Q: A histidine on a loop, just past two leucines in a helix, marks this site on the IS66 Orf2 like protein from Succinivibrio.

The target sequence is: MKIDFSQGRITLVIVPFDLRFGYYRLAQISAELLHIDINKGQDYVVFISKKRSIAKIIYSDSKGNLLITRKLHQNKFQLLLARANGPAAEPLTVKELESYLDGEPLEIKRTSVLKG

The starting nanobody is: QVQLVESGGGLVQAGGSLRLSCAASGRTSSITLMAWFRRAPGKEREFVAAIIVARGSTYYTDSVKGRFTISRDHAKNTVSLQMNSLRPEDTAVYYCAALTSNRSTRRFSLSWGQGTRVTVSA

Folding the sequences together gives this model.
Amino acid sequence: MKIDFSQGRITLVIVPFDLRFGYYRLAQISAELLHIDINKGQDYVVFISKKRSIAKIIYSDSKGNLLITRKLHQNKFQLLLARANGPAAEPLTVKELESYLDGEPLEIKRTSVLKG
Amino acid sequence: QVQLVESGGGLVQAGGSLRLSCAASGRTSSITLMAWFRRAPGKEREFVAAIIVARGSTYYTDSVKGRFTISRDHAKNTVSLQMNSLRPEDTAVYYCAALTSNRSTRRFSLSWGQGTRVTVSA
Repeated sequence: MKIDFSQGRITLVIVPFDLRFGYYRLAQISAELLHIDINKGQDYVVFISKKRSIAKIIYSDSKGNLLITRKLHQNKFQLLLARANGPAAEPLTVKELESYLDGEPLEIKRTSVLKG
Repeated sequence: QVQLVESGGGLVQAGGSLRLSCAASGRTSSITLMAWFRRAPGKEREFVAAIIVARGSTYYTDSVKGRFTISRDHAKNTVSLQMNSLRPEDTAVYYCAALTSNRSTRRFSLSWGQGTRVTVSA
């Protein structure tokens, strides 16, 4: 099985959560926070843990539900906090997601990605 | 647009309590989460507590579990943070935040208040 992030929109949730949650609770949070129905198979939603050492990605395809857990050996996922009246989340490109999952910072495009 | 105004900060001795409040105004119907963050001098802003509007589910950073309680008054669009058993390490500027989500544009934004200072003396 290959995971193809181009199969859906990618949304990064900036507020960290307790990631002991499984697929179904994260899907519920996606609906409540973002109005995203993950079960339509059109979205990857990315969460980060409170310690920022773990990212979890949920997605639903035609065969089943995916829960992808990425734990960094070192470093922490960047916390993309908006300043006053700033953006919270926006679809990432596949390249941006892949860089983020490697623990790399999102640069100036981070600001444009966070706008709406 | 959402405007957030915090209150209730101050100076308190270790072991004491404070209650922070945050009133939301403006286009509050699109708020899906309200939260508290804090920034200690020389440090990055860190997550403290959040409450999800839909179910009232609450989330806390580990260092405040059992001591802090977030609650929301829907009728007043107010979120509160009850802070008990305060420690010098809790000294920070506390910021209220609201996450808004727009279904038609798929835009998500996090609005911030100006912050309220909490100082916990030994």

How are its variants judged?

A: All structures and binding outcomes here come from computation, and none from measurement. Each round is compared with the template, the best design so far. Mutated residues belong to the nanobody and their contact partners to the target. Numbering runs sequentially along each chain.

Q: What do Arg55→Lys, Arg106→Glu and Leu110→Asp do?

A: Arg55 in CDR2 bonds to Gln28 and Glu32. In CDR3, Arg106 pairs with Asp43 beside Arg9, and Leu110 touches Ala88. Predicted binding is far weaker. No reliable pose emerges, so the cause is unclear.

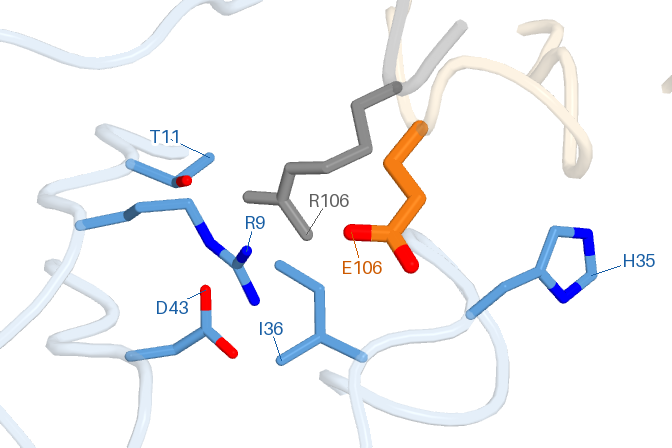
Arg106→Glu is overlaid on the template's pose near target Arg9 and Asp43, with the old side chain gray, the new orange and target residues blue. Dashes in these pictures mark polar contacts in a single prediction; the text follows the consensus of the predictions, so the two can differ.

Q: And Leu99→Phe, Arg103→Lys and Phe108→Asp, all in CDR3?

A: Leu99 touches Leu33 and Ala88, Arg103 meets His35, and Phe108 covers Thr11, Leu34 and Ala89. The trio is predicted to strengthen binding greatly and becomes the template. In a shifted pose, Phe99 reaches Ile14, Val15, Gly86 and Pro87, Lys103 keeps His35, and Asp108 meets Asn85. The ring's broader nonpolar contact may help, though no mutation is isolated.

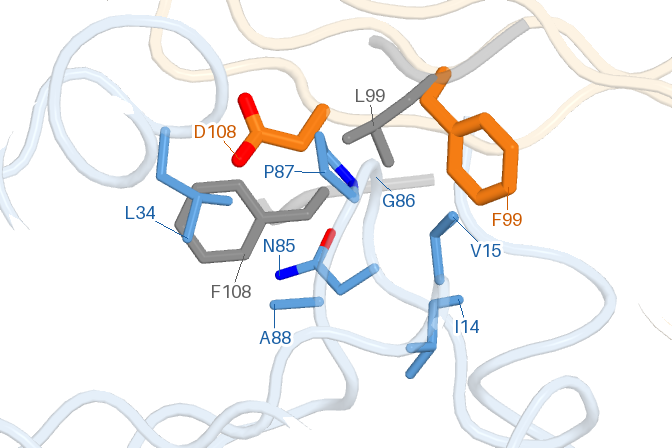
Phe108→Asp and Leu99→Phe appear with target Val15, Asn85 and Pro87.

Q: What about Ile52→Val, Tyr59→Arg and Ser101→Asn?

A: In CDR2, Ile52 contacts Phe17, Ile29 and Leu33, and Tyr59 lies against Phe17 and Phe21. Ser101 meets His35 and Pro87. This set is predicted to be very harmful. The variant cannot be placed with confidence; perhaps a shorter chain and a charge suit that oily patch poorly.

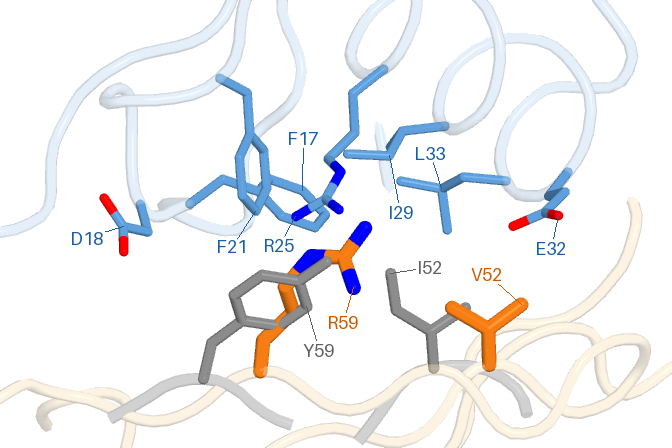
Tyr59→Arg and Ile52→Val appear with target Phe17, Phe21 and Ile29.

Q: How do Arg55→Gly, Asp108→Tyr and Ser109→Thr fare?

A: Arg55 rests on Gln28 and Glu32, Asp108 touches Asn85, and Ser109 grazes Gly86. Predicted binding is stronger, making this the template. The pose shifts again: Tyr108 nestles against Leu34, Ala88 and Ala89, hydrogen-bonds to Leu34's backbone and pairs backbones with Ala88. Gly55 and Thr109 make little contact, so a ring suiting this nonpolar spot better than a carboxylate is a plausible contribution.

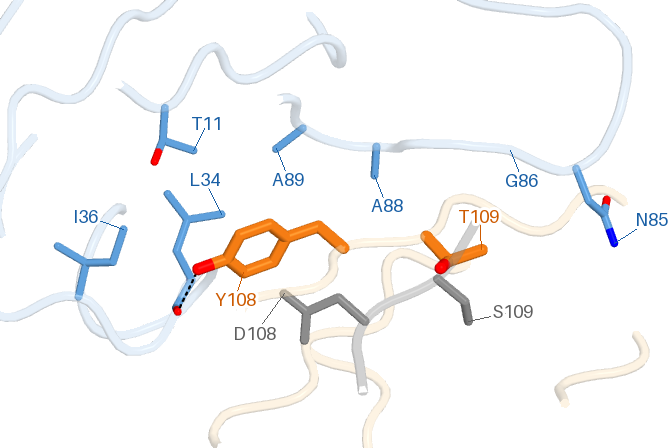
Asp108→Tyr and Ser109→Thr appear with target Leu34, Gly86 and Ala88.

Q: What comes of Thr32→Ser, Leu33→Val and Ser111→Met?

A: In CDR1, Thr32 hydrogen-bonds to the backbone of target Leu33, which the nanobody's own Leu33 touches along with Phe17. Ser111 skims Asn85. The mutations are predicted to weaken binding sharply. Met111 settles against Asn85, but both shortened CDR1 residues now only brush the target, suggesting that their lost bulk matters.

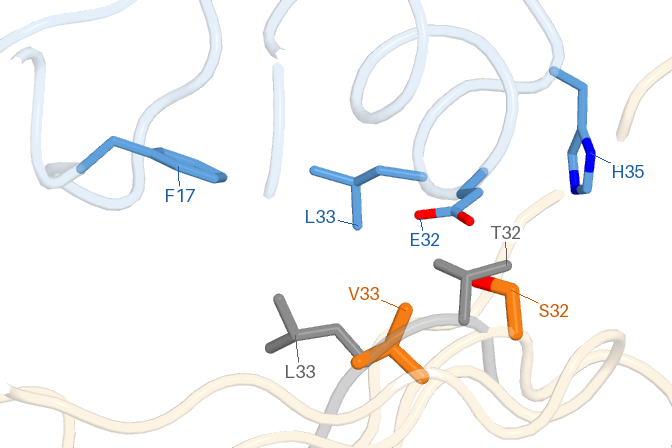
Thr32→Ser and Leu33→Val appear with target Phe17 and Leu33.

Q: And Ser101→Val, Lys103→Arg and Arg106→Glu?

A: Ser101 hydrogen-bonds to target Leu33's backbone, Lys103 touches His35, and Arg106 lies against Arg9 and Ile36 while pairing with Asp43. Predicted binding is much weaker. Arg103 keeps His35 and Glu106 forms a salt bridge with Arg9, but Val101 hardly reaches anything. Valine lacks serine's hydroxyl, and the missing hydrogen bond may be the cost.

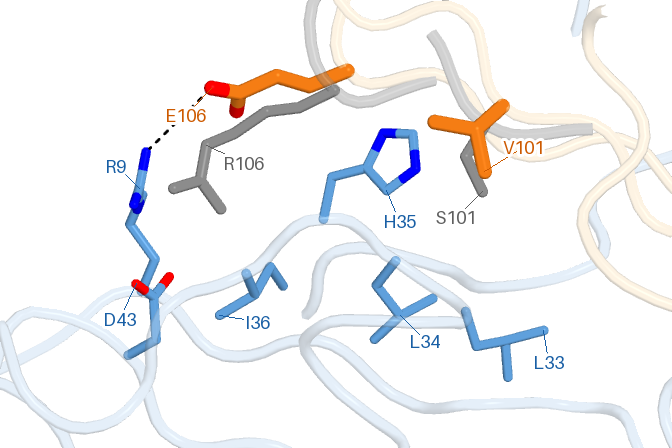
Arg106→Glu and Ser101→Val appear with target Arg9 and Leu33.

Q: What happens with Tyr59→Phe, Phe99→Trp and Arg107→Leu?

A: Tyr59 touches Phe17, Phe21 and Ile29, while Phe99 sits among Val15, Leu33, Leu34 and Ala88. Arg107 has no lasting partner. This round is predicted to be harmful. Phe59 keeps the same neighbors and Trp99 adds Val13 and Ala89, yet nanobody Tyr108, Leu110 and Trp112 lose contacts. The larger ring may crowd them.

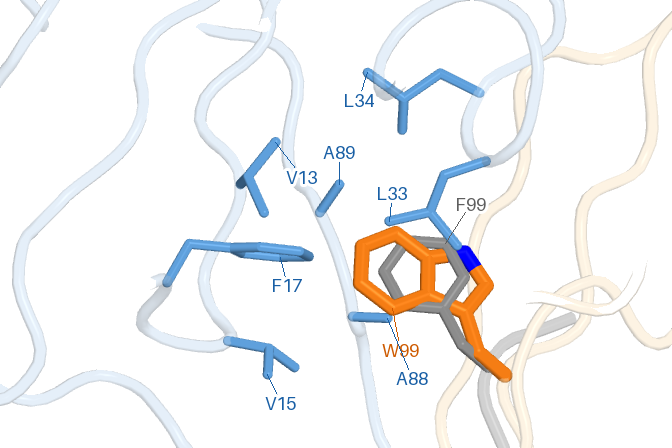
Phe99→Trp appears with target Val13, Val15 and Leu34.

Q: And Phe99→Arg, Lys103→Ser and Leu110→Ser?

A: Phe99 occupies that hydrophobic patch, Lys103 meets His35, and Leu110 touches Val15 and Ala88 while pairing backbones with Gly86. Predicted binding is far weaker, with no dependable pose. Charged or small polar groups probably replace the nonpolar ones poorly.

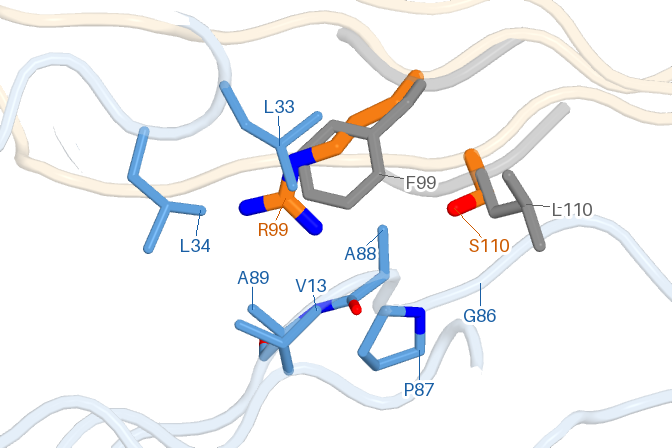
Phe99→Arg and Leu110→Ser are overlaid on the template's pose near target Leu34 and Ala88.

Q: What do Ala54→Tyr, Lys103→Asn and Arg106→Phe bring?

A: Ala54 touches Glu32, Lys103 touches His35, and Arg106 pairs with Asp43. Together the changes are predicted to weaken binding. Tyr54 only grazes Glu32, Asn103 keeps His35, and Phe106 lies on Arg9 and Ile36 without a salt bridge. Nanobody Ser101 also loses its hydrogen bond, so lost polar contacts may be responsible.

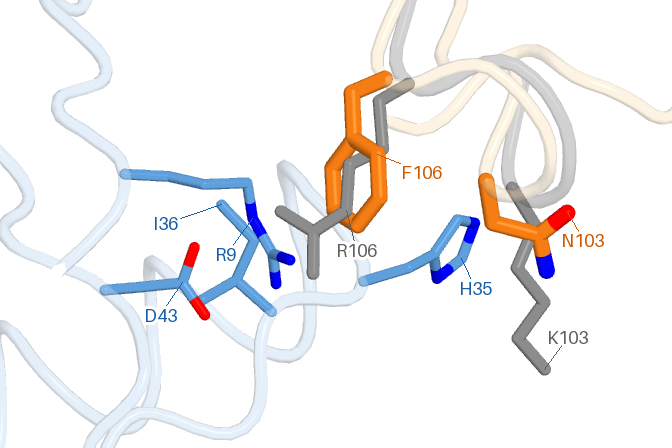
Arg106→Phe and Lys103→Asn appear with target Arg9, His35 and Asp43.

Q: How about Ser57→Thr, Lys103→Arg and Arg106→Glu?

A: Ser57 in CDR2 has no stable contact, Lys103 rests on His35, and Arg106 pairs with Asp43 but sits near the like charge of Arg9. Predicted binding is stronger, and this becomes the template. Thr57 reaches Phe21, Arg103 hydrogen-bonds to His35, and Glu106 pairs with Arg9. Nanobody Tyr59 gains a hydrogen bond to Pro16's backbone. The sixth round shares the mutations at 103 and 106, so the difference lies in keeping Ser101, adding Thr57, or both.

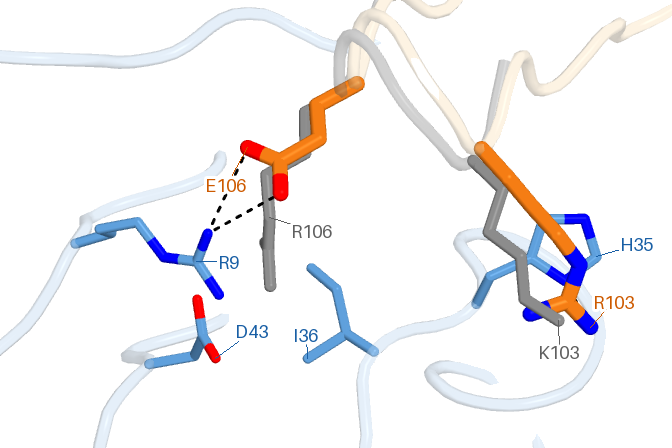
Arg106→Glu and Lys103→Arg appear with target Arg9 and His35.

Q: And Tyr108→Ile, Thr109→Phe and Leu110→Gln?

A: Tyr108 holds Leu34, Ala88 and Ala89, Thr109 skims Gly86 through Ala88, and Leu110 touches Val15, Leu81 and Ala88. The combination is predicted to be harmful. Ile108 keeps the packing but loses the hydrogen bond to Leu34, and Phe109 remains peripheral. Gln110 bonds to the backbone of Leu80, Ala82 and Pro87 but leaves Val15 and Ala88. Those new bonds apparently fail to repay the losses.

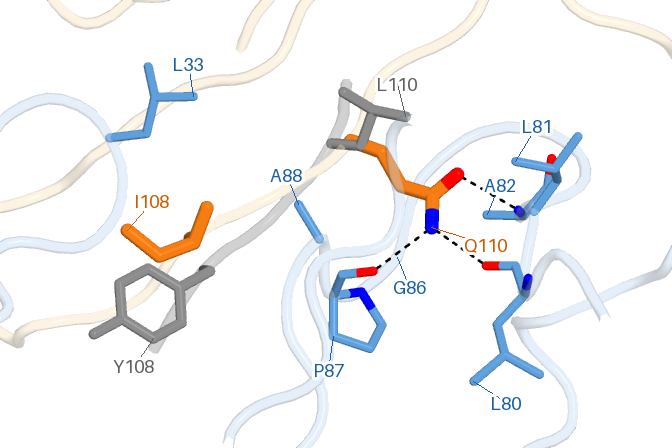
Leu110→Gln and Tyr108→Ile appear with target Leu80, Ala82 and Ala88.

Q: What of Tyr108→Phe, Thr109→Tyr and Leu110→Phe?

A: The starting contacts are the same, including Tyr108's hydrogen bond to Leu34. Here predicted binding is far weaker. Phe108 lacks the hydroxyl for that bond, Tyr109 makes only glancing contacts, and Phe110 gives up Leu81. Both replacements at 108 hint that the hydroxyl matters, without isolating it.

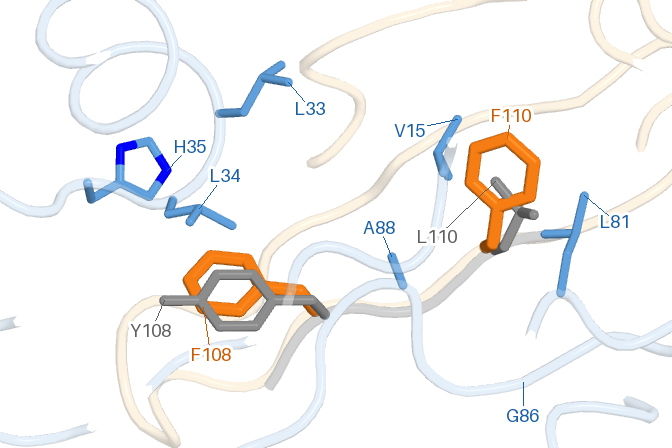
Tyr108→Phe and Leu110→Phe appear with target Val15, Leu34 and Leu81.

Q: And Phe99→Tyr, Arg103→Ser and Leu110→Gln?

A: Phe99 and Leu110 share Val15 and Ala88, and Arg103 bonds to His35. This is predicted to weaken binding severely. The pose is too uncertain to interpret, though polar groups may be costly to bury here.

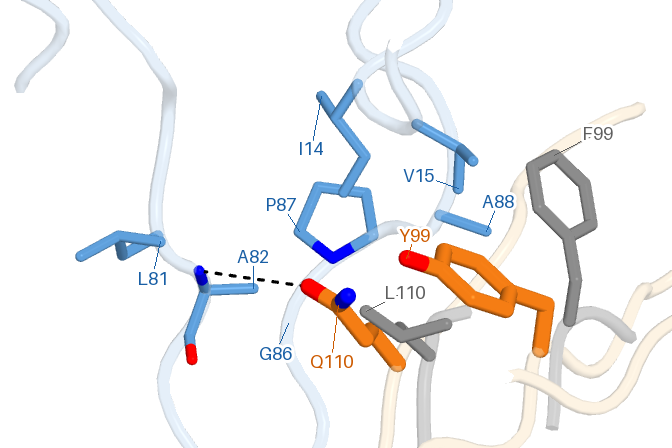
Leu110→Gln and Phe99→Tyr appear with target Val15, Leu81 and Ala88.

Q: What if those positions take Phe99→Leu, Arg103→Asp and Leu110→Tyr?

A: The same nonpolar contacts and His35 bond are involved. Again predicted binding is far weaker. Without a trustworthy pose, contacts cannot explain the result.

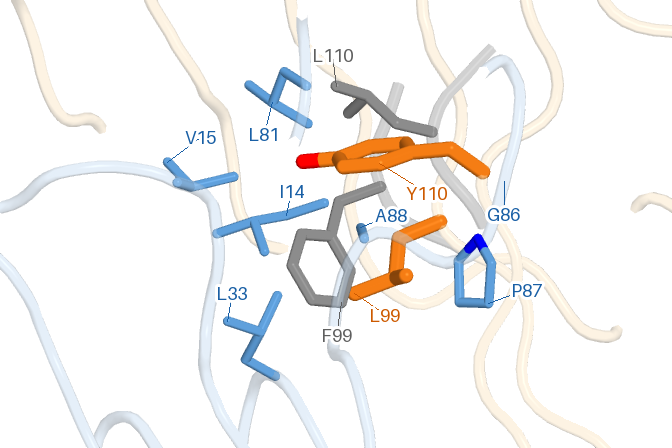
Leu110→Tyr and Phe99→Leu appear with target Val15, Leu33 and Leu81.

Q: How do Thr57→Ser, Ser101→Tyr and Glu106→Arg fare?

A: Thr57 touches Phe21, Ser101 bonds to target Leu33's backbone, and Glu106 pairs with Arg9. The round is predicted to be very harmful. Ser57 loses contact, Tyr101 trades its hydrogen bond for packing against His35, and Arg106 puts positive charge back beside Arg9. Each could contribute.

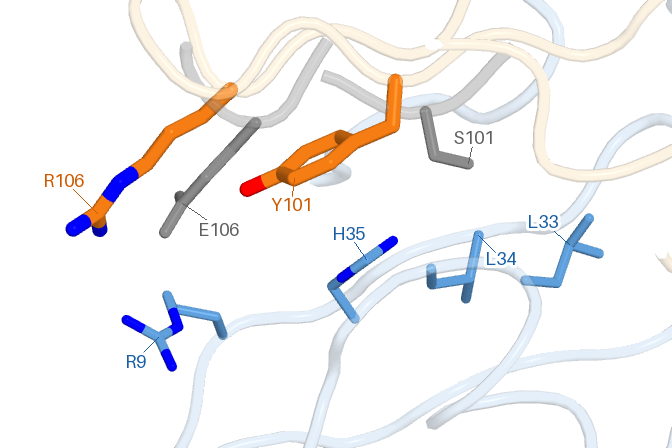
Ser101→Tyr and Glu106→Arg appear with target Arg9, Leu33 and His35.

Q: And Tyr59→Glu, Arg103→Asn and Tyr108→Ile?

A: Tyr59 lies along Pro16, Phe17 and Asp18, Arg103 bonds to His35, and Tyr108 bonds to Leu34. Much weaker binding is predicted. Glu59 bonds to Asp18's backbone but approaches its negative charge, while Asn103 and Ile108 lose the side-chain hydrogen bonds. Repulsion and lost bonds probably add up.

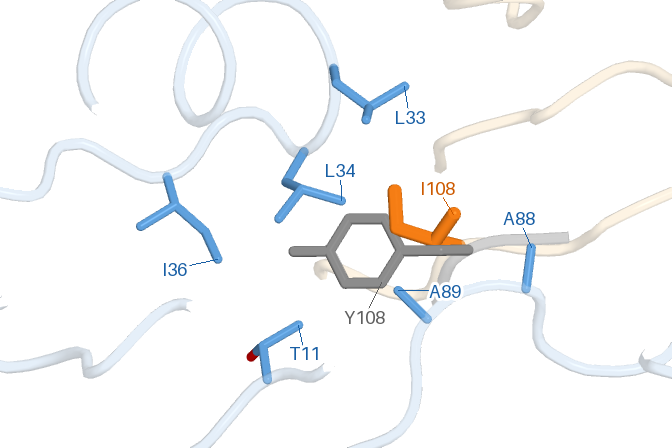
Tyr108→Ile appears with target Leu34, Ala88 and Ala89.

Q: What about Ile52→Val, Tyr59→Asn and Phe99→Leu?

A: Ile52 touches Phe17 and Ile29, Tyr59 lines Pro16 through Asp18, and Phe99 spans Val15, Leu33, Leu34 and Ala88. These mutations are predicted to weaken binding greatly. Asn59 bonds to the backbone of Pro16 and Asp18, but Val52 loses Ile29, and Leu99 loses Val15 and Leu34. The smaller side chains likely leave the interface underfilled.

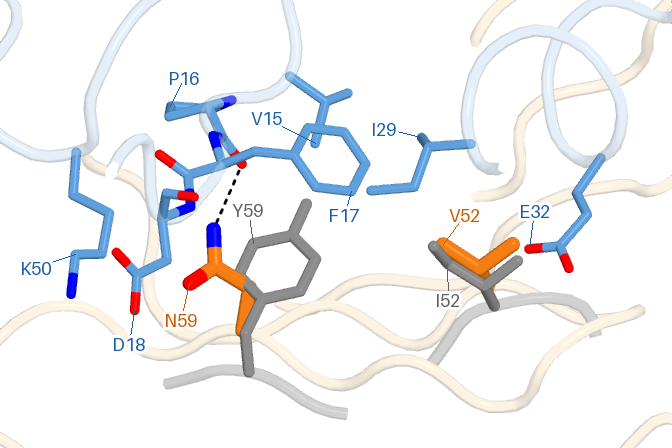
Tyr59→Asn and Ile52→Val appear with target Pro16, Phe17 and Ile29.

Q: Which design comes out best?

A: The template from the tenth round, whose predicted binding is far stronger than the start's, with a confidently modelled interface. It carries Arg55→Gly, Ser57→Thr, Leu99→Phe, Arg106→Glu, Phe108→Tyr and Ser109→Thr, with position 103 back to arginine.

Its sequence is: QVQLVESGGGLVQAGGSLRLSCAASGRTSSITLMAWFRRAPGKEREFVAAIIVAGGTTYYTDSVKGRFTISRDHAKNTVSLQMNSLRPEDTAVYYCAAFTSNRSTERYTLSWGQGTRVTVSA

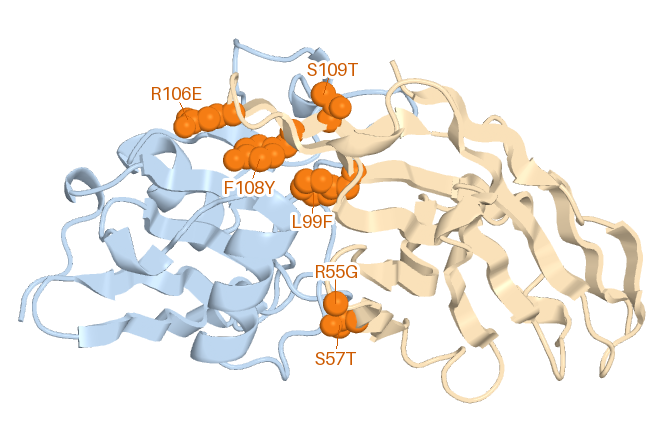
The whole complex shows the target pale blue, the nanobody pale orange, and side chains that differ from the start as orange spheres.

Q: What does this target want from a binder?

A: The predictions favor a CDR3 that covers the nonpolar surface around target Val15, Leu33, Leu34 and Ala88, using phenylalanine at 99, tyrosine at 108 and leucine at 110. They also favor hydroxyls that reach the target's backbone, from nanobody Thr32, Tyr59, Ser101 and Tyr108. Around that core, nanobody Ile52 and Thr57 cover target Phe17 and Phe21, arginine at 103 bonds to target His35, and glutamate at 106 complements target Arg9.

Because the mutations come in groups, each preference is an inference. The predictions argue against shrinking binder positions 32, 33 or 52, charging 59, enlarging 101, dropping the hydroxyl at 108, or making 99 or 110 polar or larger. Extra contacts seem to count for little when they cost the existing packing and hydrogen bonds.